# Designing a minibinder for an Actinomadura GAF domain-containing protein

Target sequence: MSADQQAMLPEVRNMANGRGAGDGAHQAAGRLAGALRSMAVISRVDGAALMLAAEPSGLRAVGGSTREGLTLQYAQQLVQAGPALDAVSAGHPVAVDDLDGHPDRPGYARLALTAAPVRAVLAVPVHVGGEVVGALNFYQCTPCPWTSRQIALGEHLAETTADLLVRLAARPAAGDGAHGLP

Starting binder: MSSEEKFFDPMVKELRKKEKEGKKASFSFDKAISPFDDDLIISFFEKNGFKVEDDGKYLNVSKKD

Predicted starting complex, target first:
Amino acid sequence: MSADQQAMLPEVRNMANGRGAGDGAHQAAGRLAGALRSMAVISRVDGAALMLAAEPSGLRAVGGSTREGLTLQYAQQLVQAGPALDAVSAGHPVAVDDLDGHPDRPGYARLALTAAPVRAVLAVPVHVGGEVVGALNFYQCTPCPWTSRQIALGEHLAETTADLLVRLAARPAAGDGAHGLP
Amino acid sequence: MSSEEKFFDPMVKELRKKEKEGKKASFSFDKAISPFDDDLIISFFEKNGFKVEDDGKYLNVSKKD
């Protein structure tokens, strides 16, 4: 299990950097958006989104279940700061109960609040092969005191996301498809 | 205000702020995940004084020369 993820880590990183099969990029983006929508439903939140670490830029938006979630990702990507980057750096979840409740008002929060009614964010690091490759972000359009149950569910869904990224990166090349399976 | 202006206006303001601070003012839209038509992105950011270059995978917004 862990060894399979370690073997696929380079391919996941290539996918995150926009390298790999260009023809499959639209299909992978669609499958990711659908999975994020399902995760938002499972978590009973307004939406879910994903950022992946990409060289040289840091984190970039790779999917979202709603336009509002993409706006939050764009704000973090543009500023290169925010809960997703904090979760990746720390290697553990980062919960923001209210973007409007911070006395310092970080630049990403001001940008996000101007562009969308996103108030609460739970950022959960995504591990592939023991390495943090990005952050799965859950968000609400109202303040949310994120509970330990919500955080634990988020961590489980981050594991599901890691498996999905591995499967998306592992699509068969022509030679691989010649295994002769029944 | 259109829904596009709500999404892009704050980004333009932040890019201009970066220019005033002497920082690199750029941003890349991944065409595979964008909910907007490429032409809409191009016309909006060019109208606001930015260069937009399409490299096949990204729409790359940067300072106009």

All structures and binding outcomes here are computed predictions, not laboratory measurements.

## 1. p.Phe29Leu

Q: Phe29, in the binder's first strand, rests against target Tyr74. Would p.Phe29Leu be expected to raise or lower binding relative to the starting design?

A: Lower it, most likely. Leucine still meets Tyr74, and some contacts appear elsewhere, but a flat aromatic ring probably fits the tyrosine better.

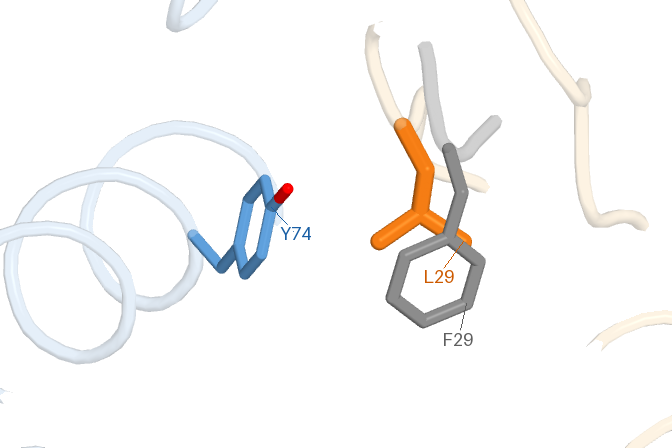
The p.Phe29Leu change beside target Tyr74, with the old side chain gray, the new one orange and target residues blue. Throughout, dashed lines are the polar contacts of just the one model drawn; the text follows the consensus of the predictions, so the two can differ.

## 2. p.Tyr58Phe

Q: Tyr58, in the binder's third strand, lies against target Arg60. How does p.Tyr58Phe change predicted affinity?

A: It probably raises it greatly, making this the best design so far. Phenylalanine keeps Arg60 and adds target Gly18. Without the hydroxyl, which is costly to strip of water, the ring may settle more snugly.

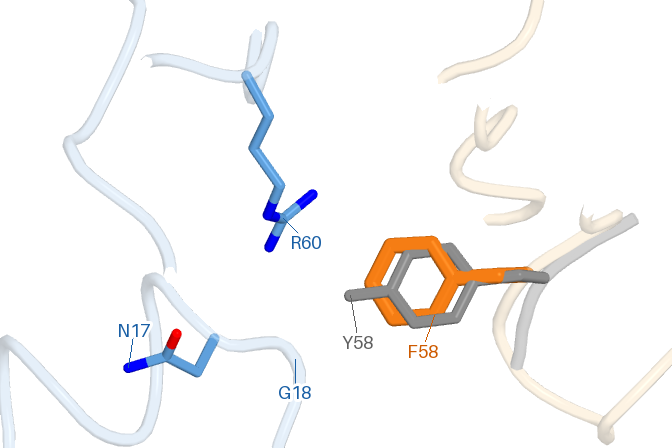
The p.Tyr58Phe change with target Asn17, Gly18 and Arg60.

## 3. p.Ser26Glu

Q: Ser26, in the binder's first strand, only grazes target Leu78. Does p.Ser26Glu raise predicted binding?

A: It doesn't; binding is about flat, and the change is dropped. Glutamate stays just as peripheral, apparently finding no partner for its charge.

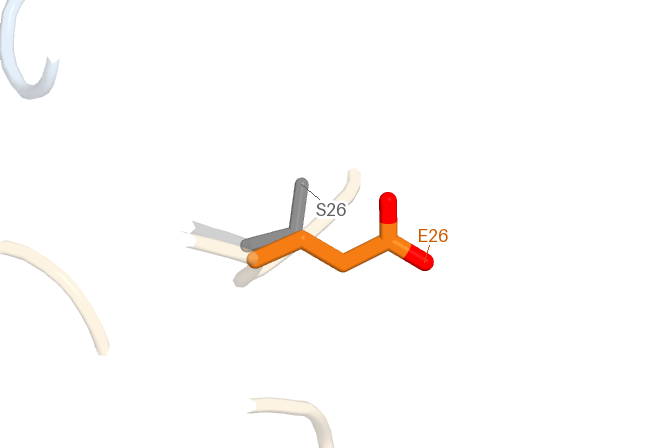
The p.Ser26Glu change, with no target residue near enough to draw.

## 4. p.Lys6His

Q: Lys6, in the binder's first helix, brushes target Thr114. Relative to the best design so far, would p.Lys6His be expected to raise or lower binding?

A: Neither; it would likely leave binding about unchanged, so lysine stays. Histidine leans on target Ala115, but that small contact seems to add little.

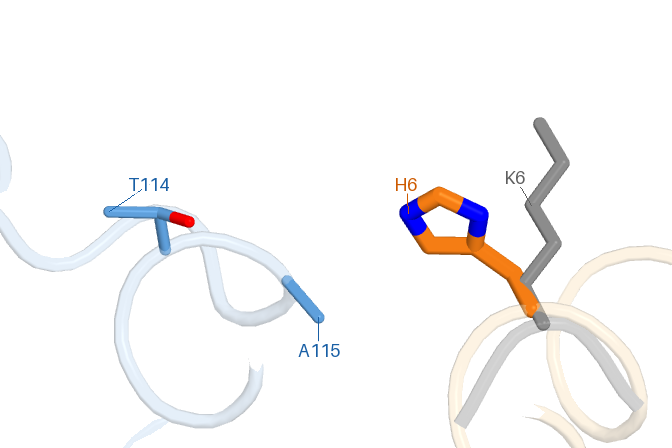
The p.Lys6His change with target Thr114 and Ala115.

## 5. p.Phe29Tyr

Q: Binder Phe29 still sits against target Tyr74. How does p.Phe29Tyr change predicted affinity?

A: It probably lowers it sharply. The complex can no longer be modelled with confidence, so the new contacts are unknown. The site may be unable to accommodate a hydroxyl; with the leucine result, this suggests a need for a plain aromatic ring.

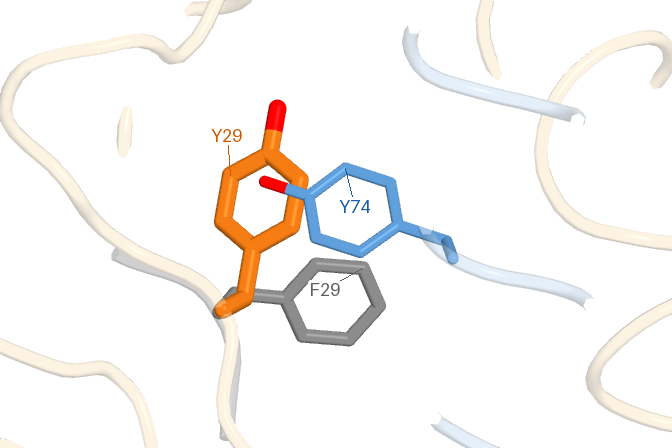
The p.Phe29Tyr change beside target Tyr74.

## 6. p.Asp30Ser

Q: Asp30, in the binder's first strand, forms a salt bridge with target Arg60. Does p.Asp30Ser raise predicted binding?

A: It doesn't; it lowers it. Short, neutral serine makes no consistent contact with the target, and the missing charge pair is the likely cause.

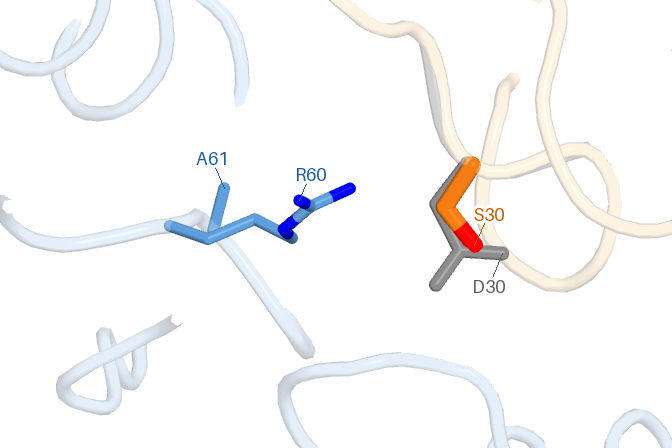
The p.Asp30Ser change with target Arg60 and Ala61.

## 7. p.Phe58Trp

Q: Binder Phe58 touches target Gly18 and Arg60. Would p.Phe58Trp be expected to raise or lower binding against the best design so far?

A: Lower it, most likely, and by a lot. Tryptophan keeps both contacts and reaches target Asn17. However, binder Glu4 and Asp30 lose their salt bridges to target Arg67 and Arg60, and binder Phe36 leaves target Tyr74. The larger ring may push the whole binder out of position.

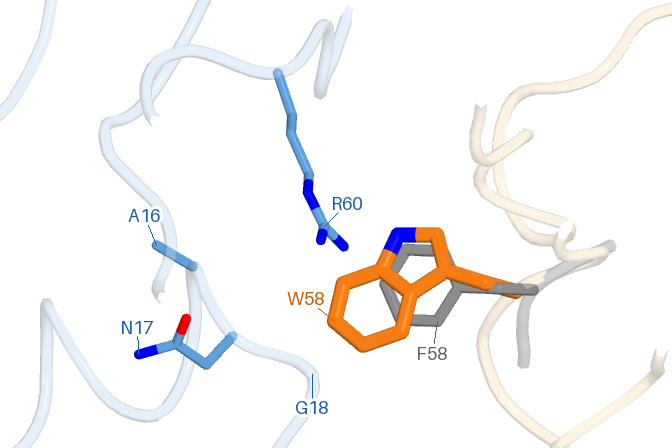
The p.Phe58Trp change with target Ala16, Asn17, Gly18 and Arg60.

## 8. p.Lys57Glu

Q: Lys57, in a binder loop, rests against target Gly18. How does p.Lys57Glu change predicted affinity?

A: It probably raises it, and this variant becomes the best design so far. Glutamate lies along target Gly18, Arg19 and Gly20, hydrogen bonding to the backbone of the latter two. A carboxylate can accept bonds from backbone NH groups, and its negative charge plausibly suits the nearby arginine.

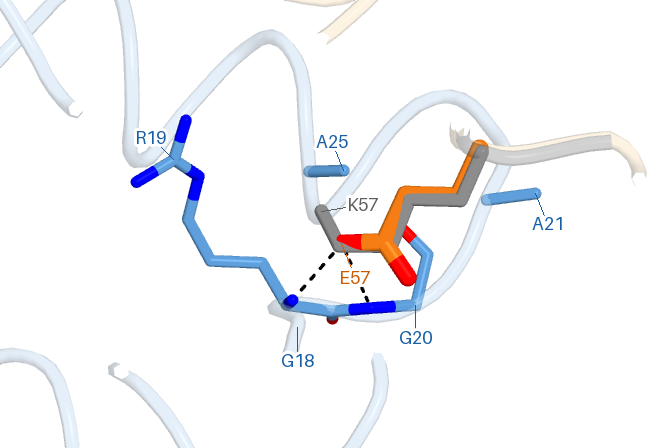
The p.Lys57Glu change with target Gly18, Arg19, Gly20 and Ala21.

## 9. p.Ala32Ser

Q: Ala32, in a binder loop, lightly touches target Arg19, Ala25, His26 and Ala29. Does p.Ala32Ser raise predicted binding?

A: It doesn't; it lowers it. Serine keeps these faint contacts except for Arg19. That explains little, though a hydroxyl may be poorly suited to a spot beside alanines.

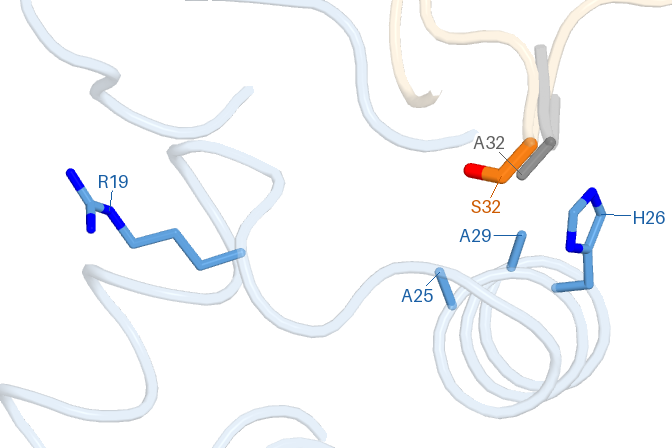
The p.Ala32Ser change with target Arg19, Ala25, His26 and Ala29.

## 10. p.Ile33Ala

Q: Ile33, in the same binder loop, nestles against Ala61, Val62 and Gly63 of a target strand. Would p.Ile33Ala be expected to raise or lower binding?

A: Lower it, most likely, and severely. Alanine reaches only Val62, probably leaving a gap where isoleucine buried hydrophobic surface.

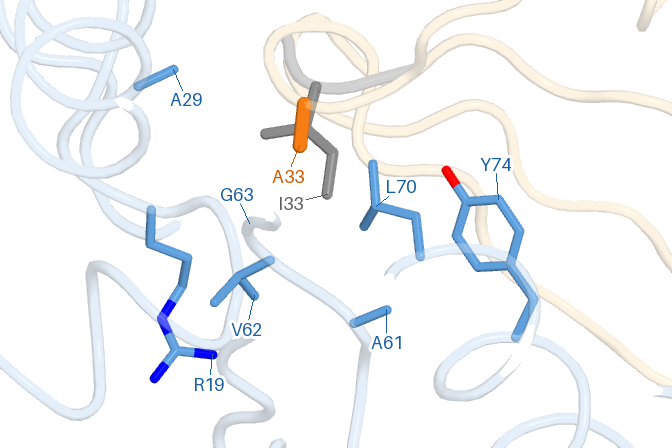
The p.Ile33Ala change with target residues including Ala61, Val62 and Gly63.

## 11. p.Pro10Ala

Q: Pro10, in the binder's first helix, contacts target Leu111 and Thr114. How does p.Pro10Ala change predicted affinity?

A: It probably raises it, giving a new best design so far. Alanine touches only Thr114, so contacts don't explain the gain. It may instead steady the helix by restoring the backbone NH that proline lacks.

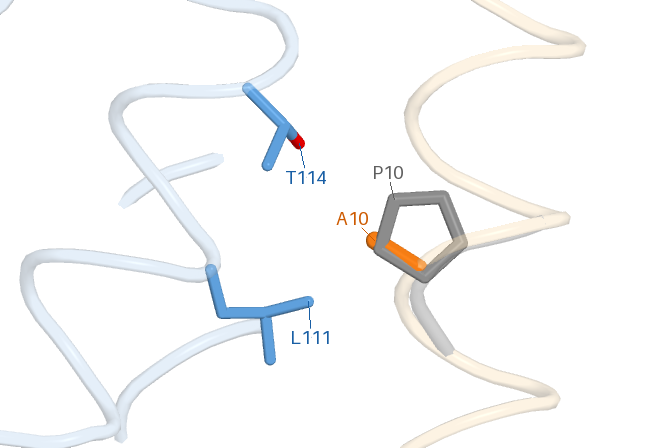
The p.Pro10Ala change with target Leu111 and Thr114.

## 12. p.Phe27Tyr

Q: Phe27, in the binder's first strand, covers Tyr74, Gln77 and Leu78 on a target helix. Does p.Phe27Tyr raise predicted binding?

A: It doesn't; it lowers it steeply. Tyrosine meets the same residues, but binder Asp30 loses a salt bridge to target Arg19, and binder Glu57 loses its Gly18 contact and its bond to the Arg19 backbone. Making room for the hydroxyl may shift the binder.

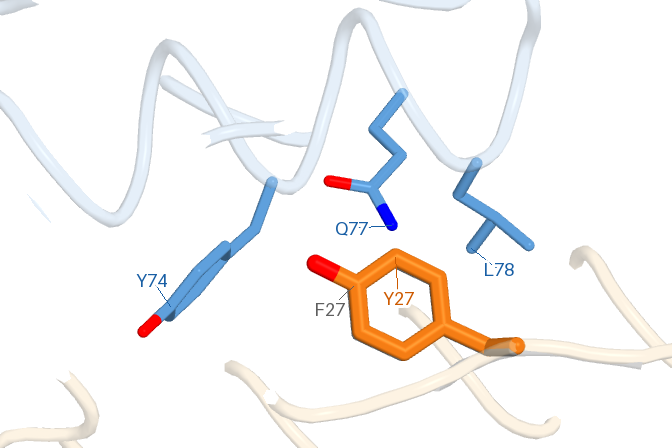
The p.Phe27Tyr change with target Tyr74, Gln77 and Leu78.

## 13. p.Phe7His

Q: Phe7, in the binder's first helix, sits among target Thr71, Tyr74, Leu111 and Ala115. Would p.Phe7His be expected to raise or lower binding?

A: Lower it, most likely. Histidine keeps only Thr71 and Ala115, while binder Asp30, Pro35 and Glu57 also lose contacts. A smaller, polar ring probably fills this largely hydrophobic site less well.

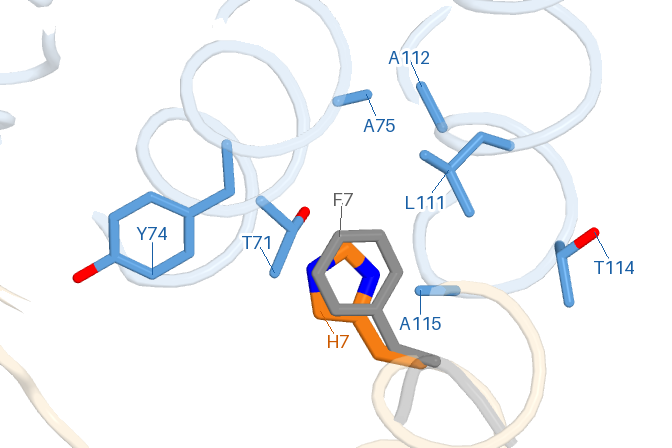
The p.Phe7His change with target residues including Thr71, Tyr74, Leu111 and Ala115.

## 14. p.Phe27Ala

Q: Binder Phe27 still covers target Tyr74, Gln77 and Leu78. How does p.Phe27Ala change predicted affinity?

A: It probably leaves it about unchanged, and phenylalanine is kept. Alanine merely skims Leu78, and binder Asp30 and Glu57 let go of target Arg19. Perhaps in compensation, binder Phe7 gains target Ala75, and Asp30 forms a backbone hydrogen bond with Tyr74. This position seems to tolerate losing its ring better than gaining a hydroxyl.

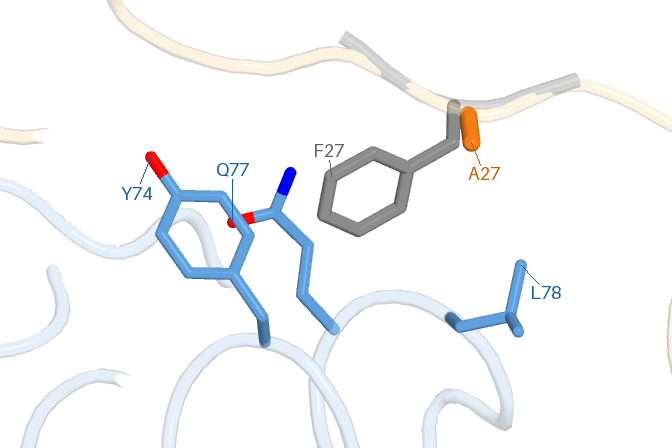
The p.Phe27Ala change with target Tyr74, Gln77 and Leu78.

## 15. p.Phe58Tyr

Q: Binder Phe58 lies against target Gly18 and Arg60, now with glutamate beside it at position 57. Does p.Phe58Tyr raise predicted binding?

A: It doesn't; it lowers it. Tyrosine keeps Arg60 and hydrogen bonds to it, but loses Gly18. Binder Asp30 also loses its bridge to target Arg19, and Glu57 loosens its hold on that loop. The new bond apparently cannot repay the poorer fit, consistent with variant 2.

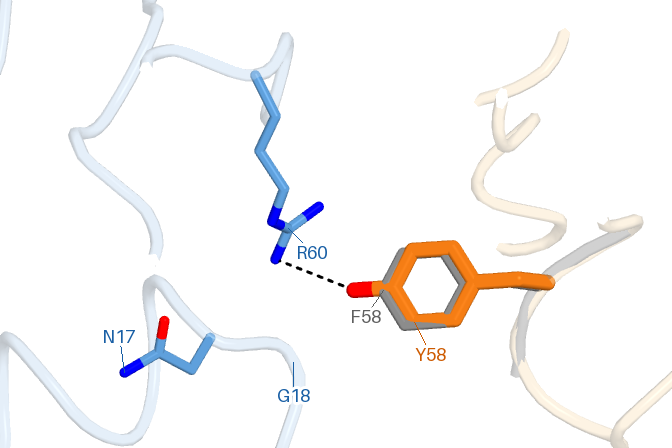
The p.Phe58Tyr change with target Asn17, Gly18 and Arg60.

## What this target favors

The best design overall carries p.Pro10Ala+p.Lys57Glu+p.Tyr58Phe. It is predicted to bind far better than the starting design, with a confidently modelled interface.

Final binder: MSSEEKFFDAMVKELRKKEKEGKKASFSFDKAISPFDDDLIISFFEKNGFKVEDDGEFLNVSKKD

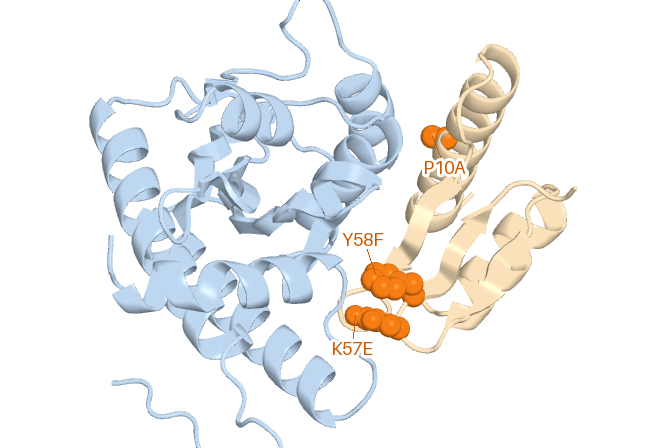
The final complex, with the target pale blue, the binder pale orange and the changed side chains as orange spheres.

The predictions favor hydrophobic binder side chains at the heart of the interface: Phe7 and Phe29 around target Tyr74, Ile33 against target Ala61 to Gly63, and Phe58 against target Gly18 and Arg60. They also favor acidic residues facing the target's arginines, with Asp30 bridging to Arg19 and Arg60, and Glu57 bonding to the backbone of Arg19 and Gly20. Alanine is preferred to proline at binder position 10, while the changes tried at 6 and 26 matter little.

In the binder, the predictions argue against adding a hydroxyl at 27, 29, 32 or 58, enlarging 58 to tryptophan, shrinking 7, 29 or 33, and removing the charge at 30.